Minibinder design against the flavin reductase RutF

The target is RutF from Bauldia, an NADH-FMN oxidoreductase of the flavin reductase (DIM6/NTAB) family. Its binding site draws on helices, strands and loops, and the binder is a 71-residue minibinder.

Target sequence: MGVMSTALAAVDLDDMPHDFRLAMRNLAAGVSIVTTGEGRGRAGLTATSVNSLSIDPPCLLVCIGRASGTLAALQKNRSFGVSVLDAGQQAIAERFAGNGGQHGAARFNGFDWTTGVTGAPLAEGALSAFDCTLETLVEWHSHAIVVGRVRSVHTNEGAAPLTYWRGGYGSFDPQAG

Starting binder: MSEMNRKYLSVLYAYMEDAEEALGQIDNAYDRTNFMDPWNPKLALLEELKIAVEEGASVETVRSIVEALMQ

The two are predicted to dock like this:
């Protein structure tokens, strides 16, 4: 028991950031996009770190890398959207993860958007879309914890959530099995 | 604009014609790391770039890293 714990700790110390990322891939997650801004100033990214935080008042959080242009835009705009993607929306998830080379406002091309009451873009067809004002932002090493106060919510029946696990996209069917 | 992005731009504008495109591709590479995916082939280059900019490395050093990221 103690020998196994000591051996695992020693291995982890030599390449912990890599080992940490490998271990985190086992945490299956729903896929969302975080979006902010207007027109040519729009920015957004794909995230698997969205979580509920408070029911009353309704708040959520998301962790975003400190070097992200989307984080900088979100902080300046003080508003953002979180769109929880449907399984059919993998193309949006890939675009907003930087696949295909489009960046900044160009990421929004080819998809349909609505505008929240905060001004934030929200993906049409998302299972849930949360329209948020920035309540607080805490920088913490490589990332920032972004807390949003939810001002409005839109939902769609959809088919299934888009999920991410071990580098691959998938879906979840709760009636399977 | 993030502090790191401002630092990249200040170097890129001095020495590269496509500074805005280069910054966009740096941003794309960072966004791919948000999945905690160790198979991102540009992760090492991104860490190199962060260190180089923070330590005030030469323009040639920063440019070569950015050019590798853009491939």

The site includes basic side chains (R21, R25, R107), a glycine-containing loop from G98 to H103, and a patch formed by T46, T48, A97, Y164 and Y169. The starting binder meets it mainly through helix 2, with binder F35 on that patch and binder D31 paired with target R107. The loop after helix 2 lies against target R21 and R25. All structures and binding effects described here are computed, and none is measured.

1. Y8F+N28D is predicted to bind far better than the starting design. Binder position 8, in helix 1, has no lasting target contact with either side chain. In helix 2, N28 hydrogen-bonds to target R107 and the backbone of G101 and Q102, whereas D28 forms a salt bridge with R107 and a hydrogen bond to target H103. The binder shifts, so that its D27 also pairs with R107 and its Y30 reaches target G65 and R66, while its D37 loses target R25. Added negative charge beside R107 is a plausible cause, although this variant does not separate the replacements. Both enter the working design.

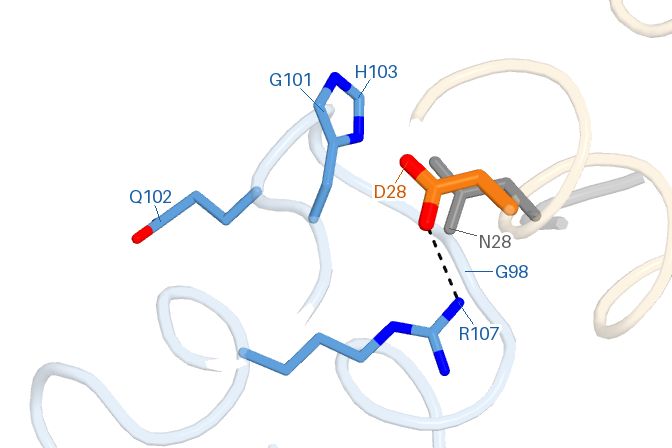
N28D beside target G98, G101, Q102, H103 and R107, with the old side chain gray, the new one orange and target residues blue. Throughout, dashed lines are the polar contacts of just the one model drawn; the text counts only contacts that most of the models share.

2. D27Y is strongly disfavored by the calculation. Binder D27, in helix 2, hydrogen-bonds to the backbone of target G69 and forms a salt bridge with R107. The tyrosine variant cannot be placed reliably, so its contacts are unknown. A large neutral ring presumably cannot reproduce what the short carboxylate does, and D27 stays.

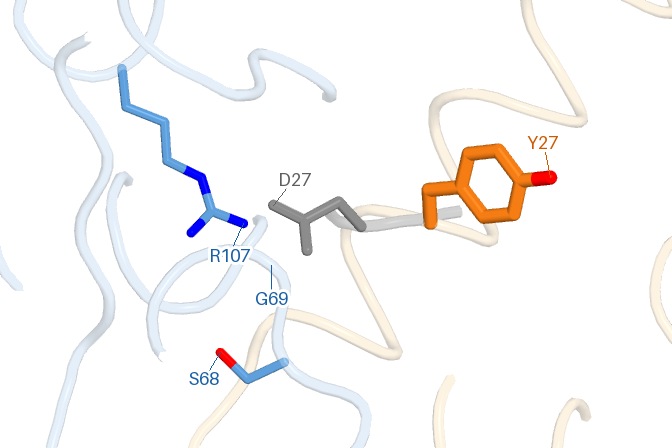
D27Y with target S68, G69 and R107.

3. F35S is expected to reduce affinity. The binder's phenylalanine rests against target T46, T48, A97, Y164 and Y169. Serine keeps to T46 and T48, making hydrogen bonds that involve backbone atoms, while binder M36 picks up contact with T46 and Y164. These additions apparently fail to make up for the surface the ring covers, so F35 is retained.

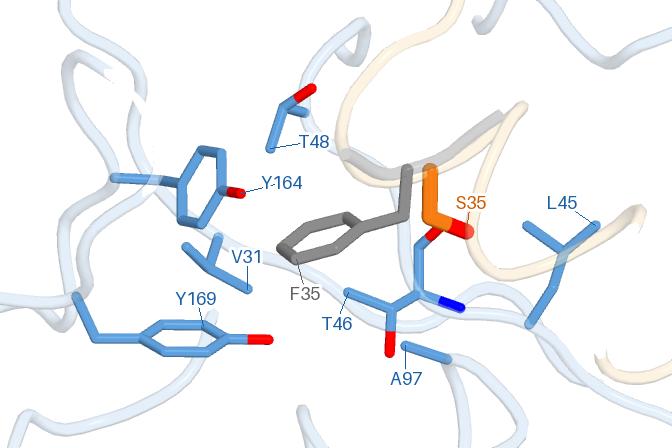
F35S among target T46, T48, A97, Y164 and Y169.

4. With W39L, the binder is much less likely to bind, by the model. W39 sits in the loop after helix 2 and lies against target F20, R21 and M24. The leucine variant has no dependable modelled arrangement, which leaves open whether the trouble is losing the indole or introducing a branched side chain into this loop. The working design is unchanged.

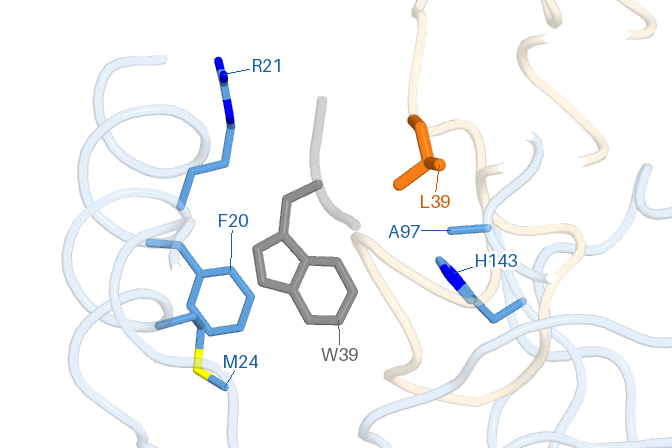
W39L, overlaid on the earlier design's pose, near target F20, R21 and M24.

5. D28N, which restores the original asparagine while keeping F8, is predicted to bind far worse. The amide is about the size of the carboxylate but cannot form its salt bridge with target R107, and the model settles on no trustworthy complex. This reversal isolates binder position 28: Y8F alone does not deliver the first variant's gain, and the charge probably matters. D28 is kept.

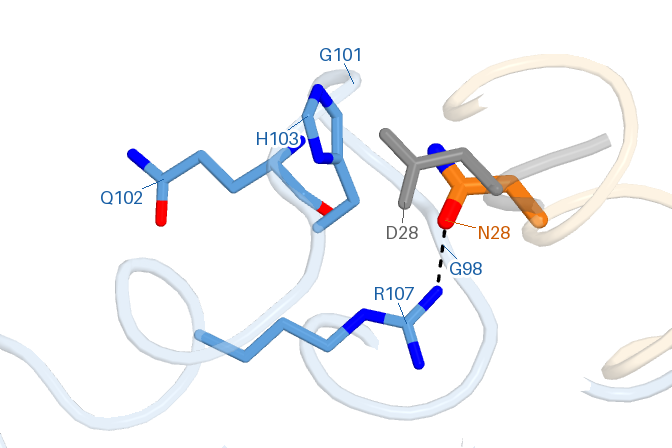
D28N with target G98, G101, Q102, H103 and R107.

6. The calculation also strongly disfavors D28Y. Binder D28 fits against target G98 and H103 while pairing with R107. Tyrosine removes the charge and adds a bulky ring next to that target loop. Either could be responsible, as the variant's placement is too uncertain to interpret, and it is dropped.

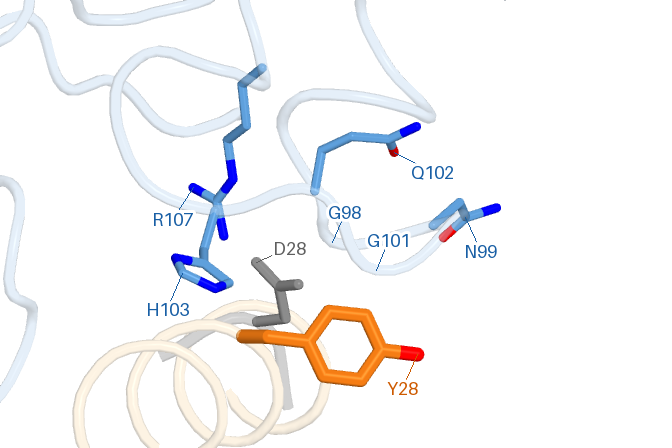
D28Y beside target G98, N99, H103 and R107.

7. D28W is expected to reduce affinity sharply. Again no reliable complex emerges to show what replaces the aspartate's bonds to target H103 and R107. A small amide and both large aromatics fare badly here, so lost negative charge is the simplest shared explanation. The working design keeps D28.

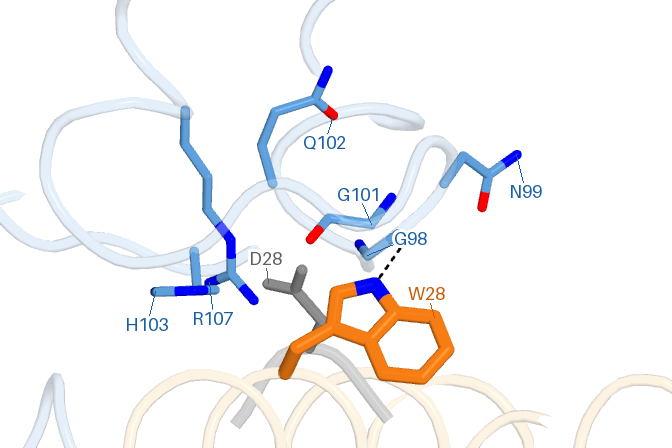
D28W beside target G98, N99, H103 and R107.

8. A29L leaves predicted binding essentially unchanged. Although it directly follows D28 in binder helix 2, neither alanine nor leucine makes a persistent contact with the target. Successive helical residues point in different directions, which probably explains why extra bulk is tolerated here. The replacement is not carried forward.

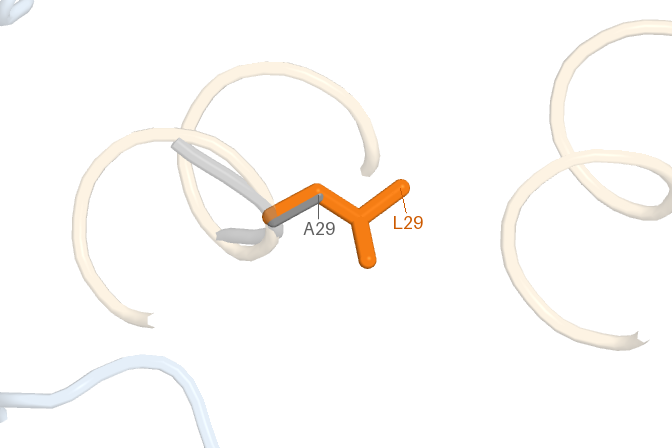
A29L, with no target residue close enough to be drawn.

9. D28N+W39L is far less likely to bind than the working design, by the model. Binder N28 returns to hydrogen bonding with target R107 and the G101 and Q102 backbone, and L39 holds none of the tryptophan's contacts. As the binder shifts, its D27 loses the salt bridge to R107, its Y30 loses the bond to target R66, and its F35 leaves target Y169. This partly undoes the first variant's rearrangement, suggesting that D28 helps position its neighbors. Each replacement is already strongly disfavored alone, and neither is adopted.

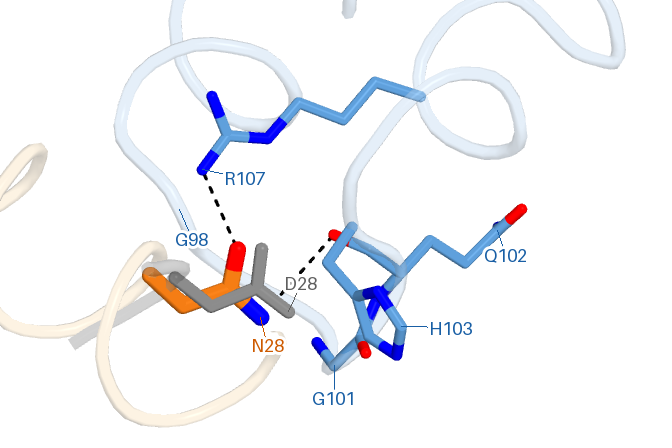
The D28N replacement of this pair, with target G98, G101, Q102, H103 and R107.

10. For D27L+F35L, the prediction is much worse binding. Leucine at binder position 27 cannot make the aspartate's polar bonds to target G69 and R107, and at 35 it offers a branched surface to the T46 and Y164 patch in place of a flat ring. With both changed and no credible complex, the loss cannot be divided between them. The pair is set aside.

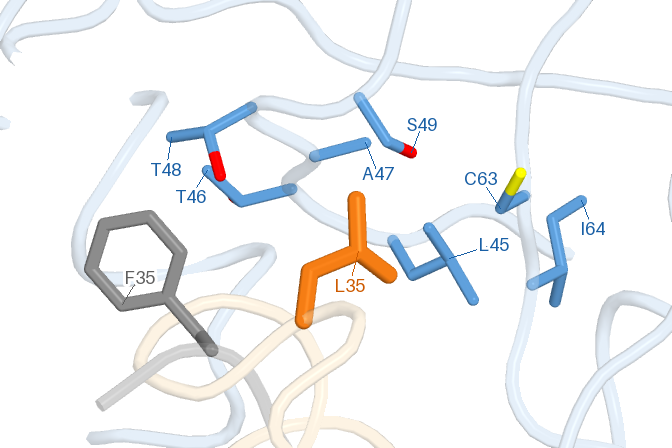
F35L, overlaid on the earlier design's pose, near target L45, T46, T48 and C63.

11. W39G is favored by the calculation. The tryptophan's packing against target F20, R21 and M24 disappears, and glycine only grazes R21, so the contacts do not explain the gain. Glycine may let the binder loop adopt a backbone shape that is harder for tryptophan or leucine. The result also argues against lost indole contacts as the sole reason for the W39L outcome. G39 joins F8 and D28 in the working design.

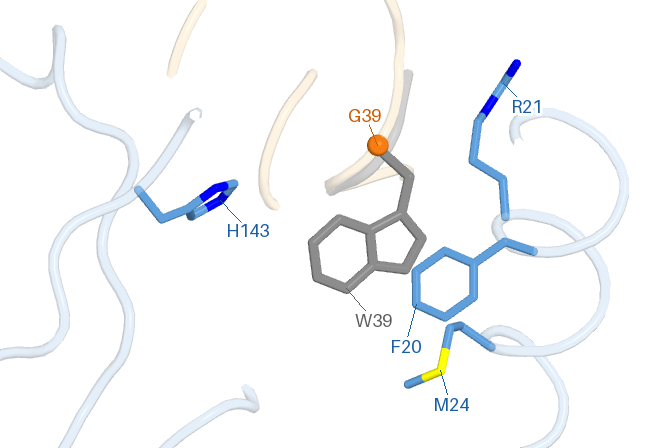
W39G with target F20, R21, M24 and H143.

12. G24T+G39Q is predicted to bind worse than this new working design. Both binder glycines lie at the edge of contact, and their replacements touch more: T24, in helix 2, leans on target H103, and Q39 on target F20 and R21. Despite further new contacts from binder K7 and P41, binder E21, D27 and R32 lose their polar bonds to target H103, R107 and N99, respectively. The added bulk may disturb that network, though which replacement does so is unresolved. Both glycines stay.

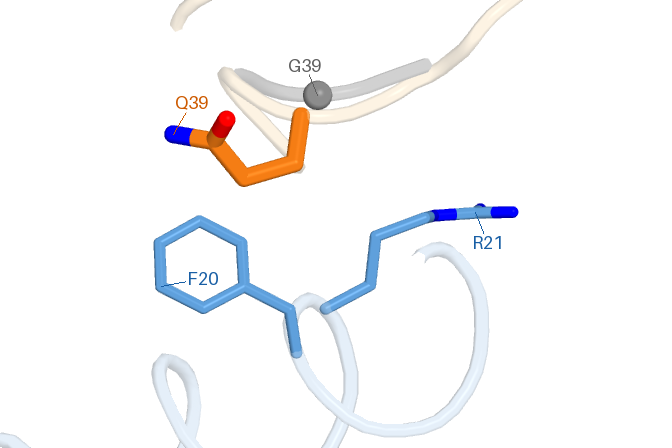
G39Q beside target F20 and R21.

13. A large reduction in affinity is expected from Y30D+F35Y. Binder Y30, in helix 2, lies along target G65, A67 and S68 and hydrogen-bonds to the backbone of R66 and A67. Aspartate lacks its ring and reach, while tyrosine at 35 adds a hydroxyl to the ring facing target Y164 and Y169. The model cannot position this variant with confidence, and neither replacement can be singled out or is kept.

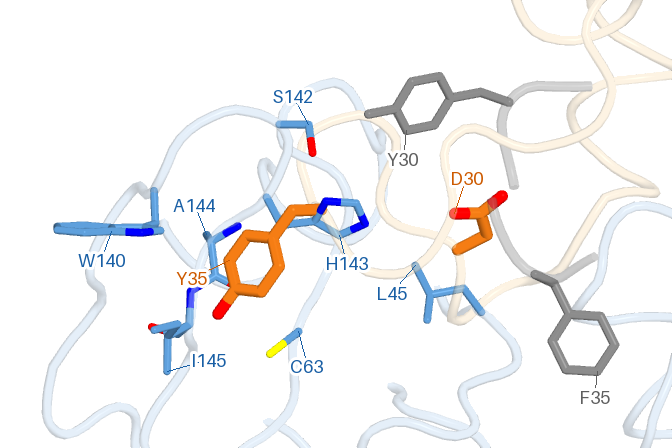
Y30D+F35Y, overlaid on the earlier design's pose, near target L45, C63, W140, S142 and H143.

14. A29L+N34D is about as likely to bind as the working design, by the model. Binder L29 again makes no lasting target contact. At position 34 in helix 2, aspartate preserves the asparagine's hydrogen bond to target H143 and adds packing against it, and binder D31 gains a hydrogen bond to target S68. These additions bring no clear benefit, suggesting that extra negative charge helps only in particular places. The working design stays as it is.

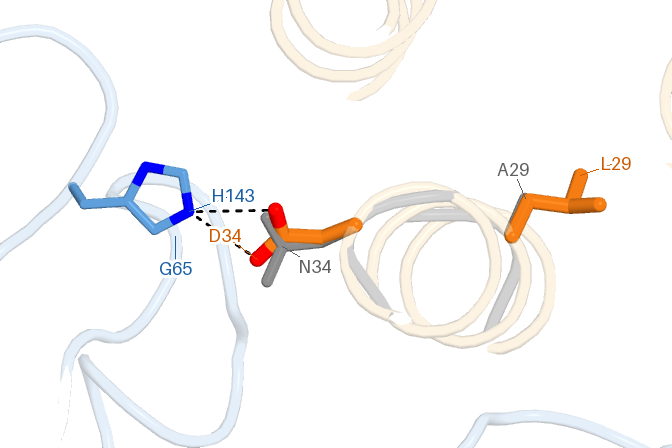
A29L+N34D with target G65 and H143.

15. F35Y on its own is disfavored by the calculation. The tyrosine keeps the ring's contacts with target T46, T48, A97, Y164 and Y169 and adds a hydrogen bond to Y169. Removing water from the hydroxyl may cost more than that bond returns, which would fit the serine result as a preference for a nonpolar ring. The loss is smaller than with Y30D+F35Y, implying that Y30D contributes there. F35 is retained.

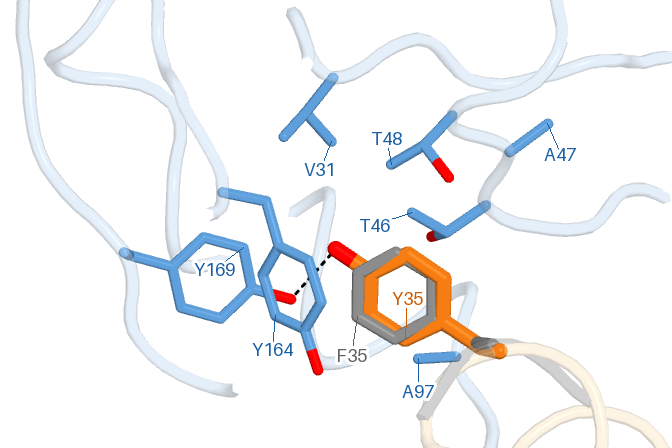
F35Y among target T46, T48, A97, Y164 and Y169.

The best design overall is Y8F+N28D+W39G, which has a confidently modelled interface and is predicted to bind far better than the start.

Final binder: MSEMNRKFLSVLYAYMEDAEEALGQIDDAYDRTNFMDPGNPKLALLEELKIAVEEGASVETVRSIVEALMQ

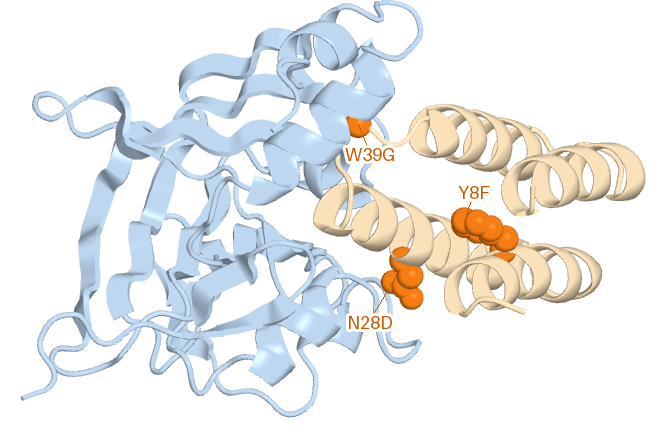
The whole final complex, with the target pale blue, the binder pale orange and side chains that differ from the start as orange spheres.

The predictions favor a binder whose helix 2 presents short acidic side chains to target R107. Binder D28 has the strongest support, followed by D27, and D31 makes a similar salt bridge but is untested. They also favor phenylalanine at binder position 35, against target T46, T48, A97, Y164 and Y169, and, on less direct evidence, tyrosine at 30 along target G65 to S68. Glycine is the best residue tried at loop position 39. Binder E21, R32, D37, E47 and K50 add polar contacts whose individual value is unknown, while position 29 tolerates leucine and 34 appears to tolerate aspartate.

The predictions argue against neutral or bulky replacements at binder positions 27 and 28, hydroxyl-bearing side chains at 35, and leucine at 39. Additional contacts alone are a poor guide on this target: the model favors keeping the acidic cluster and the phenylalanine's packing intact.